Our target is an mRNA interferase from bacteria.

Its sequence is: MAEIEIWRGDIVLVDLSGALGGEKKNDASIGARPCVVVQNDGGNRASPLTIVAPLNDAKQYKGYPTQVQVTPQDGVQKDCIVDCGHLRNIDRDARIQKWLGRLSAAAMTRVNEALKASLGL

The starting nanobody, numbered sequentially along the chain, is: QVQLQESGGGLVAAGGSLRLSCAASGNISSIVTLGWYRQAPGKERELVASIISYDRTNYADSVKGRFTISRDNAKNTVYLAMASLKPEDTAVYYCAADYNLWYFDGDDYITTVDYWGQGTQVTVSS

Modelled complex:
Amino acid sequence: MAEIEIWRGDIVLVDLSGALGGEKKNDASIGARPCVVVQNDGGNRASPLTIVAPLNDAKQYKGYPTQVQVTPQDGVQKDCIVDCGHLRNIDRDARIQKWLGRLSAAAMTRVNEALKASLGL
Amino acid sequence: QVQLQESGGGLVAAGGSLRLSCAASGNISSIVTLGWYRQAPGKERELVASIISYDRTNYADSVKGRFTISRDNAKNTVYLAMASLKPEDTAVYYCAADYNLWYFDGDDYITTVDYWGQGTQVTVSS
């Protein structure tokens, strides 16, 4: 019997509680945030851990190469950004609460470039 | 509007089996996730099992290996096959349907389970 399978490009609701200092986005630190799964699928199958990039309101866009603007054409209900500058390594079973959807292949291509920028690759 | 009607609950001896059914009607074409929750007296409602649009399933740890969720799209019906029942499984079981909608409003986001059935009682005697 398997838990929810996750795949790269999935949008999932992730409990990010327990963040410290600058890891937090706001003081609420309550409940979960939508995130995009960015870990490769080999890792997603073999490990209890995965890597996610949080999604933020479109108004948080600053023009950084680590931010990706996504729209309803990309599989979200409203404009938002993928924040590849604040990656999190998380335990899947402990932190993922709900599957929310999936980004388009076109959006994930732009996410790939933002990840390269974030990681200096 | 979506309406959900549960059936198949009842009294069963420990170690026994039941199959719950949930018939969905109304504006159901865009429902992404169907699931079962349960609530014992004095406890919060908890997820038991869910099935999403890619046939991905999720189970609470307490029911893994004993319960199976499935759906029949032709009948717009979701089932929960419950085997090896324990007294701890005694609860009201609720069907739930979800469009999986979400979006940001500032730093907050909006998502909830969109529809609930009225519930069916499952009682497991020792």
């Amino acid at each position: 019997m398997a838990e929810i399978e996750i795949w790269r490009g999935d949008i999932v609701l992730v409990d990010l509680s327990g963040a410290l200092g600058g890891e937090k986005k706001n003081d609420a630190s309550i409940g979960a945030r939508p995130c995009v799964v960015v870990q490769n699928d080999g890792g997603n199958r073999a490990s209890p851990l995965t890597i996610v990039a949080p999604l933020n309101d479109a108004k948080q866009y600053k023009g950084y190469p680590t931010q990706v603007q996504v729209t309803p054409q990309d599989g979200v209900q409203k404009d938002c950004i993928v924040d590849c500058g604040h990656l999190r390594n998380i335990d899947r079973d402990a932190r993922i609460q709900k599957w929310l959807g999936r980004l388009s292949a076109a959006a994930m291509t732009r996410v790939n470039e933002a990840l390269k920028a974030s990681l200096g690759l | 509007q979506v309406q959900l009607q549960e059936s198949g609950g009842g009294l069963v001896a420990a170690g026994g089996s039941l199959r719950l059914s949930c018939a969905a009607s109304g504006n159901i074409s865009s429902i992404v996730t169907l699931g079962w929750y349960r609530q014992a007296p004095g406890k919060e409602r908890e997820l038991v099992a869910s099935i999403i649009s890619y046939d991905r399933t999720n189970y609470a740890d307490s029911v893994k290996g004993r319960f199976t969720i499935s759906r029949d799209n032709a009948k717009n019906t979701v089932y929960l096959a419950m085997a090896s029942l324990k007294p701890e499984d005694t609860a009201v079981y609720y069907c739930a349907a979800d469009y999986n909608l979400w979006y940001f409003d500032g730093d907050d986001y909006i998502t909830t389970v969109d529809y609930w059935g009225q519930g069916t009682q499952v009682t497991v005697s020792s």

All the structures and binding effects here are computed rather than measured, and they may be mistaken.

We begin with the binder's asparagine 100 to histidine, and the prediction is weaker binding than the starting design. Asn100, in CDR3, hydrogen-bonds to the backbone of the target's Trp99. The mutant cannot be placed reliably, but a bulkier ring may be unable to make that bond.

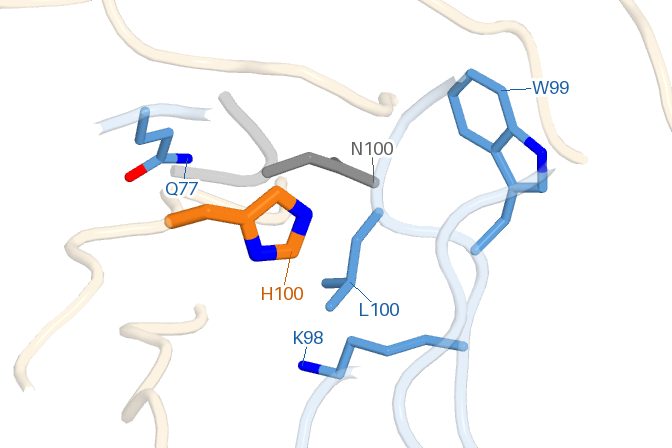
Asparagine 100 to histidine near the target's Lys98, Trp99 and Leu100, with the old side chain gray, the new one orange and target residues blue. These views use one predicted model apiece and draw its polar contacts as dashes; the discussion ignores those that don't recur across predictions.

With arginine 56 to glutamate, predicted affinity falls below the best design so far. This CDR2 arginine forms a salt bridge with the target's Asp10, bonds to the Glu5 backbone and rests against Glu5 and Trp7, although it also lies near the positive Arg102. The mutant's pose is uncertain, but an acid would presumably repel Asp10.

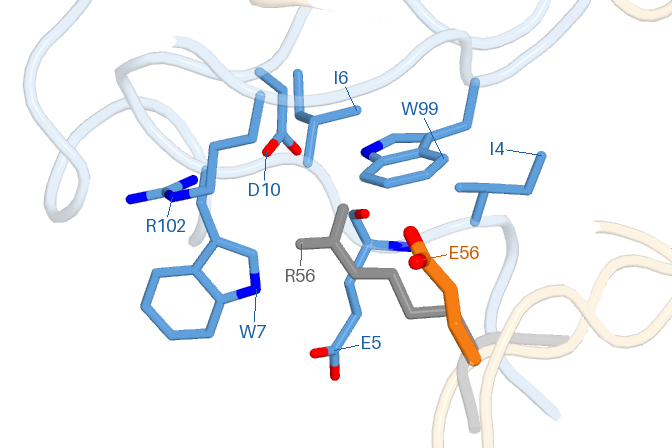
Arginine 56 to glutamate, overlaid on the earlier pose, near the target's Glu5, Trp7, Asp10 and Arg102.

Binding with arginine 56 to isoleucine is predicted to worsen, again without a dependable pose. Isoleucine is uncharged, so repulsion cannot be the whole story. Losing arginine's salt bridge and hydrogen bond would fit both results.

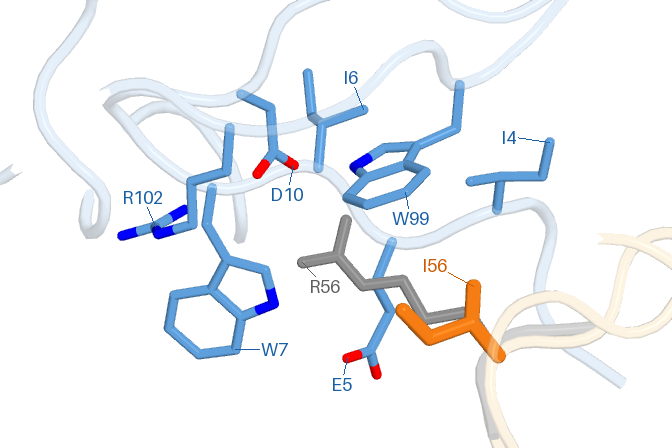
Arginine 56 to isoleucine, overlaid on the earlier pose, near the target's Glu5, Trp7 and Asp10.

The mutant combining arginine 56 to serine with tyrosine 103 to histidine shows poorer predicted binding. Serine is short and neutral, and the CDR3 tyrosine had been lying against the target's Lys78. With two mutations and no trustworthy pose, we cannot divide the blame.

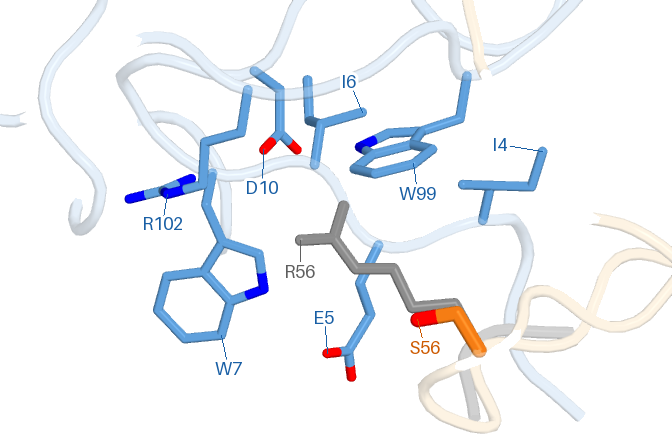
Arginine 56 to serine, overlaid on the earlier pose, near the target's Glu5, Trp7 and Asp10.

From what the model says, aspartate 107 to glutamine likely enhances binding. The backbone of this CDR3 aspartate bonded to the target's Arg33. Glutamine makes no lasting contact, and the binder's Tyr109 loses its bond to the target's Ala32 backbone, so the contacts do not explain the gain. We carry Gln107 forward.

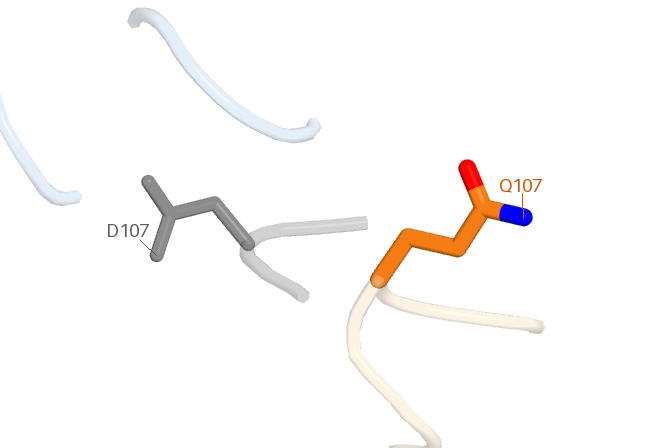
Aspartate 107 to glutamine, with the old binder overlaid on the new pose and no target residue close enough to draw.

For tyrosine 109 to lysine, the prediction is much weaker binding than the best design so far. This CDR3 tyrosine has no stable target contact at this stage, and the mutant has no reliable pose. Perhaps the ring supports the loop's shape.

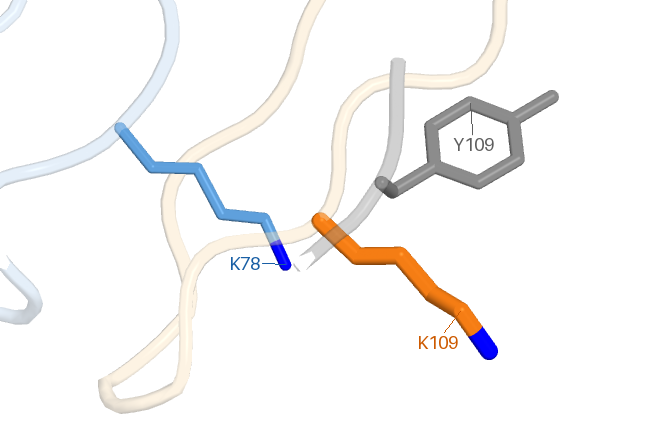
Tyrosine 109 to lysine, overlaid on the earlier pose, with the target's Lys78.

Take asparagine 58 to leucine together with aspartate 108 to asparagine: predicted affinity decreases. In CDR2, Asn58 touches the target's Glu3 and bonds to the Glu5 backbone, while in CDR3, Asp108 pairs with the target's Arg33. Leucine gives up a polar side chain and asparagine a charge. Either could matter, and the model cannot settle on a pose.

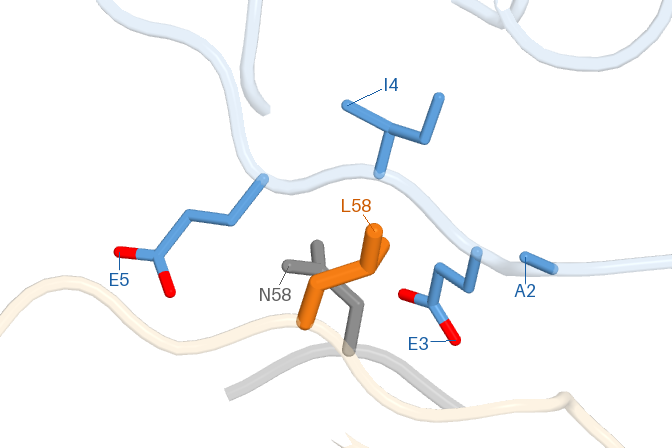
Asparagine 58 to leucine near the target's Glu3, Ile4 and Glu5.

Binding with phenylalanine 104 to histidine is expected to worsen sharply. This CDR3 ring sits against the target's Pro34, Leu55, Asn56, Asp57 and Cys80. The mutant's placement is uncertain, but a smaller, more polar ring plausibly suits that partly greasy patch less well.

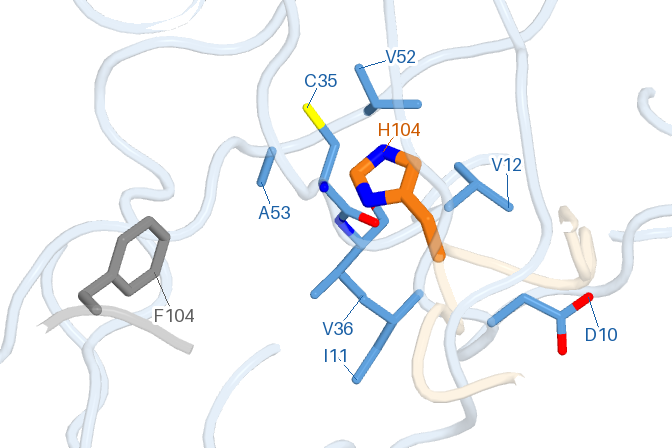
Phenylalanine 104 to histidine, overlaid on the earlier pose, with target residues including Ile11, Val12 and Cys35.

The mutant with serine 30 to asparagine and isoleucine 52 to threonine shows much better predicted binding. In CDR1, Ser30 had no consistent contact, and asparagine only grazes the target's Gln77. In CDR2, the smaller, more polar threonine leans on the target's Trp99, as isoleucine did.

Elsewhere, the binder's Tyr54 gains contact with the target's Trp99 and Arg102, and its Asn100 with the target's Leu100, while its Asn58 and Trp102 each lose a bond to the target's backbone. The benefit may come from this resettling, but we cannot credit either mutation alone. We keep both.

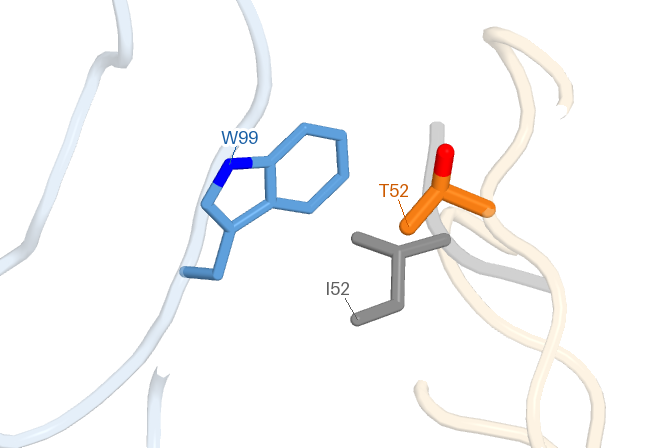
Isoleucine 52 to threonine beside the target's Trp99, with the old binder overlaid on the new pose.

According to the model, serine 53 to glutamate likely diminishes binding greatly. The CDR2 serine just brushes the target's Trp99, and glutamate makes no lasting contact. So small a loss hardly explains the result, though a long, charged side chain may disturb the loop.

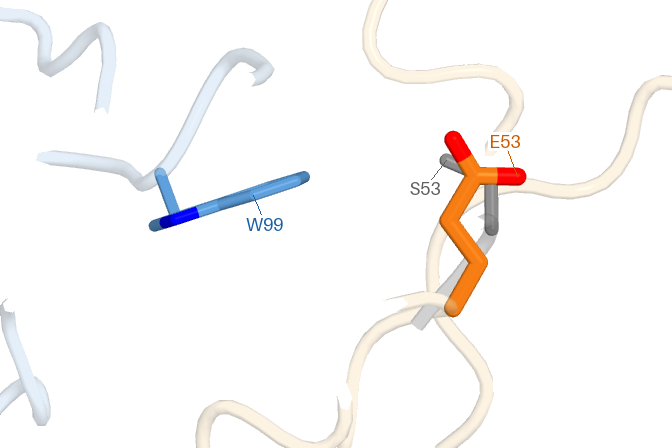
Serine 53 to glutamate near the target's Trp99.

We return to asparagine 100 to histidine, and the prediction is much weaker binding than the best design so far. Histidine keeps asparagine's contacts with the target's Gln77 and Leu100 but loses the bond to the Trp99 backbone, supporting our earlier suspicion. Other CDR3 contacts change too: the binder's Trp102 leaves the target's Pro34, and its Asp108 approaches the target's like-charged Asp57.

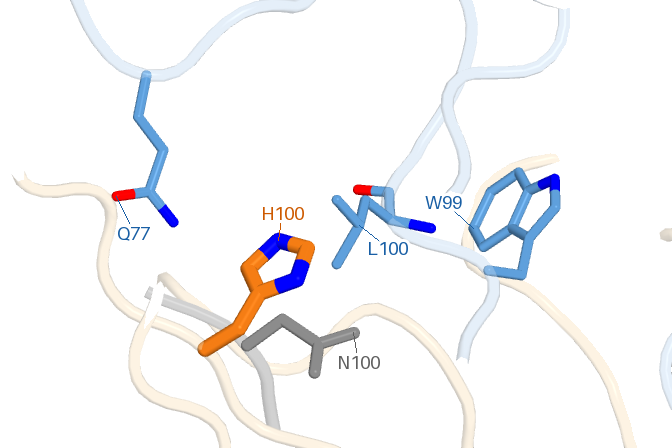
Asparagine 100 to histidine near the target's Gln77, Trp99 and Leu100.

With tyrosine 109 to lysine on this newer design, predicted affinity drops steeply. Again the tyrosine has no stable contact to lose, and the mutant cannot be placed reliably. A structural role for the ring remains only a guess.

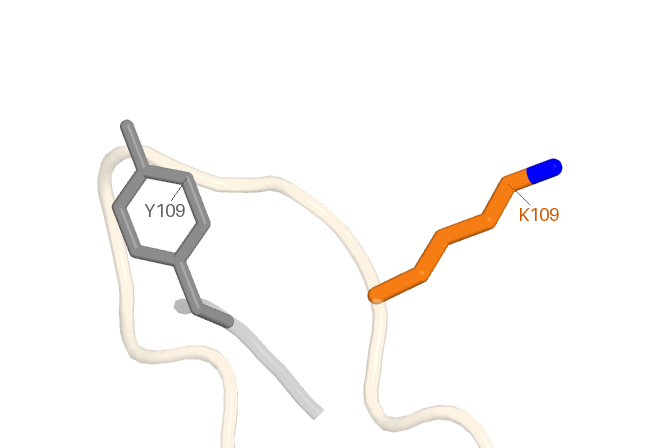
Tyrosine 109 to lysine, overlaid on the earlier pose, with no target residue close enough to draw.

Binding with valine 32 to leucine plus threonine 52 to valine is predicted to worsen greatly. Both positions, in CDR1 and CDR2, touch the target's Trp99 before and after, so the contacts offer no explanation. Leucine's bulk or the loss of threonine's hydroxyl might spoil the fit.

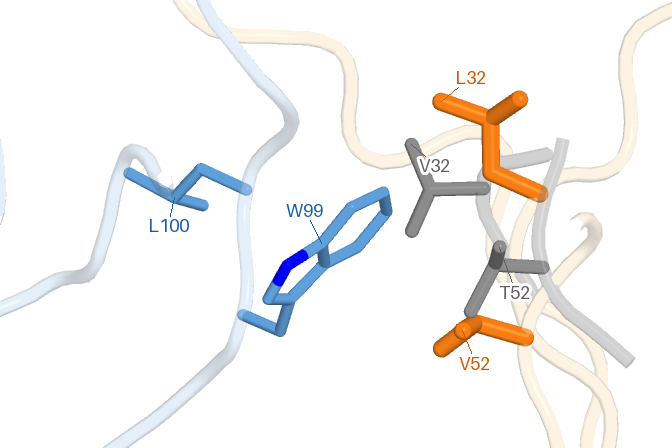
Valine 32 to leucine and threonine 52 to valine near the target's Trp99 and Leu100.

The mutant pairing valine 32 to leucine with aspartate 114 to leucine shows far poorer predicted binding. Leu32 still touches the target's Trp99. In CDR3, Leu114 loses aspartate's salt bridge to the target's Lys98, and a new hydrogen bond from the binder's Thr112 to that lysine apparently cannot compensate. Leu32 is common to two large setbacks, but we have not seen it alone.

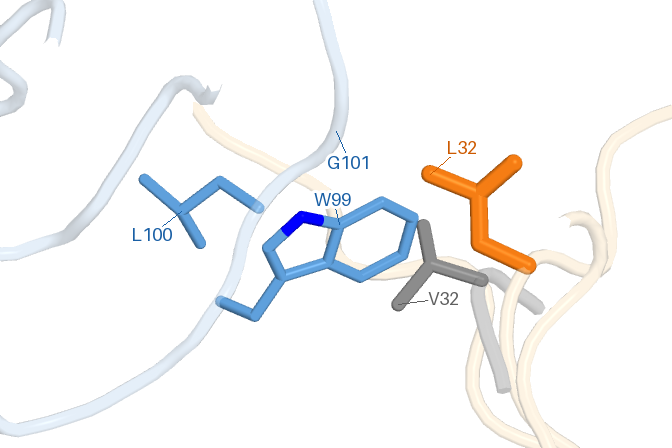
Valine 32 to leucine near the target's Trp99, Leu100 and Gly101.

From what the model says, asparagine 100 to tyrosine with aspartate 114 to tyrosine likely reduces binding greatly. Tyr100 keeps contact with the target's Gln77 and Leu100 and adds Lys98 but, like histidine, loses the Trp99 backbone bond. Tyr114 offers that lysine a hydrogen bond in place of a salt bridge. The pose shifts, and the binder's Asp98 loses its own bridge to the lysine. Added bulk seems a poor trade for these polar contacts.

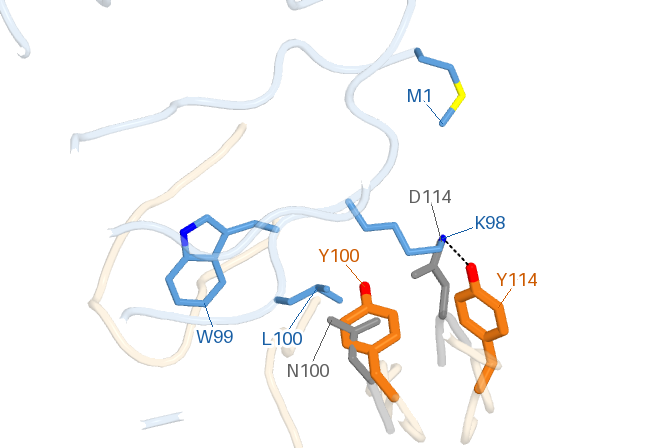
Asparagine 100 to tyrosine and aspartate 114 to tyrosine near the target's Lys98, Trp99 and Leu100.

For asparagine 58 to alanine, the prediction is stronger binding than the best design so far. By now Asn58 only skims the target's Glu3, whereas alanine nestles against Ile4. The pose shifts, and the binder's Tyr59 and Asp61 gain backbone-to-backbone bonds with the target's Glu3 and Met1, respectively, although its Trp102 leaves the target's Leu55. A small side chain may let the two backbones approach, which could also account for the earlier trouble with leucine. We keep Ala58.

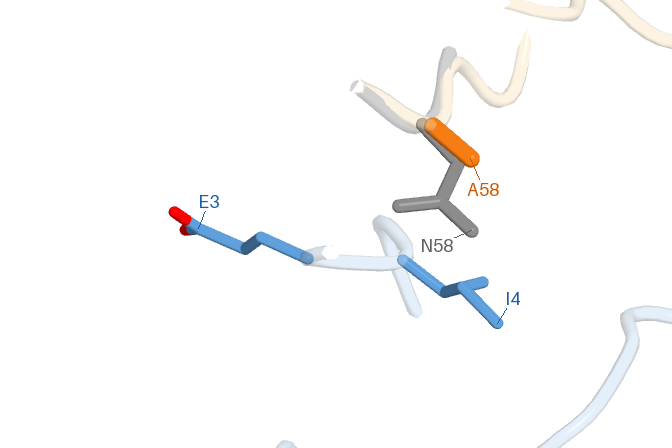
Asparagine 58 to alanine near the target's Glu3 and Ile4, with the old binder overlaid on the new pose.

With tyrosine 59 to phenylalanine and aspartate 108 to glutamate, predicted affinity roughly matches the best design so far. Phe59 keeps the backbone bond to the target's Glu3, which needs no hydroxyl. Glu108 trades aspartate's contact with the target's Gly31 for a salt bridge to Arg33, with no evident net gain for the pair. We keep neither.

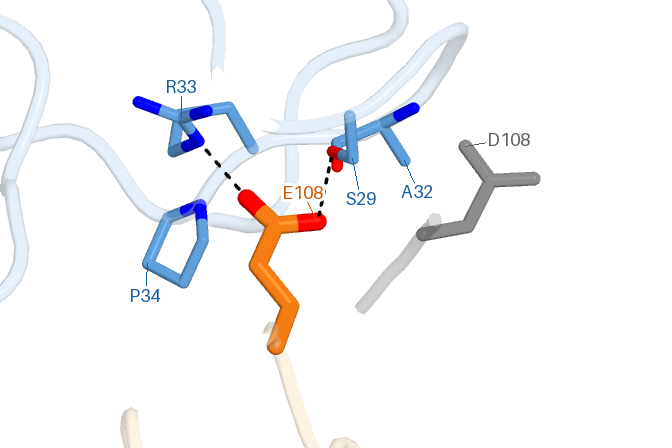
Aspartate 108 to glutamate near the target's Ala32, Arg33 and Pro34, with the old binder overlaid on the new pose.

The best design overall therefore carries Asn30, Thr52, Ala58 and Gln107. It is predicted to bind far better than the start, with a confidently modelled interface.

Its sequence is: QVQLQESGGGLVAAGGSLRLSCAASGNISNIVTLGWYRQAPGKERELVASITSYDRTAYADSVKGRFTISRDNAKNTVYLAMASLKPEDTAVYYCAADYNLWYFDGQDYITTVDYWGQGTQVTVSS

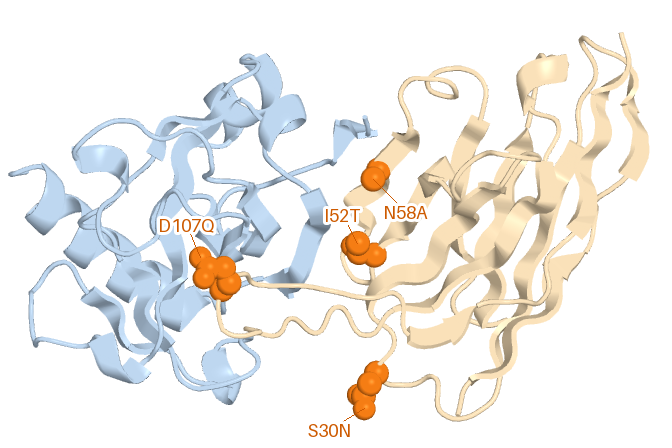
The final complex, with the target pale blue, the binder pale orange and side chains that differ from the start as orange spheres.

So what does this target want? The predictions favor backbone pairing with its N-terminal residues through binder positions 57, 59 and 61, with a small alanine at 58. They favor arginine at 56 facing the target's Asp10, and the binder's Lys64 pairs with the target's Glu3. Around the target's Trp99, the preferred binder has Val32, Thr52 and Tyr54, plus Asn100 bonding to the backbone. In CDR3, Asp98 meets the target's Lys98, Trp102 covers the target's Pro34, Val76 and Leu100, and Tyr109 ends up lying along target residues 32 to 34.

The predictions argue against replacing the binder's Arg56, putting rings at 100, glutamate at 53, histidine at 104 or lysine at 109. Less certainly, since these mutations came in pairs, they discourage leucine at 32 or 58 and removing the acid at 114.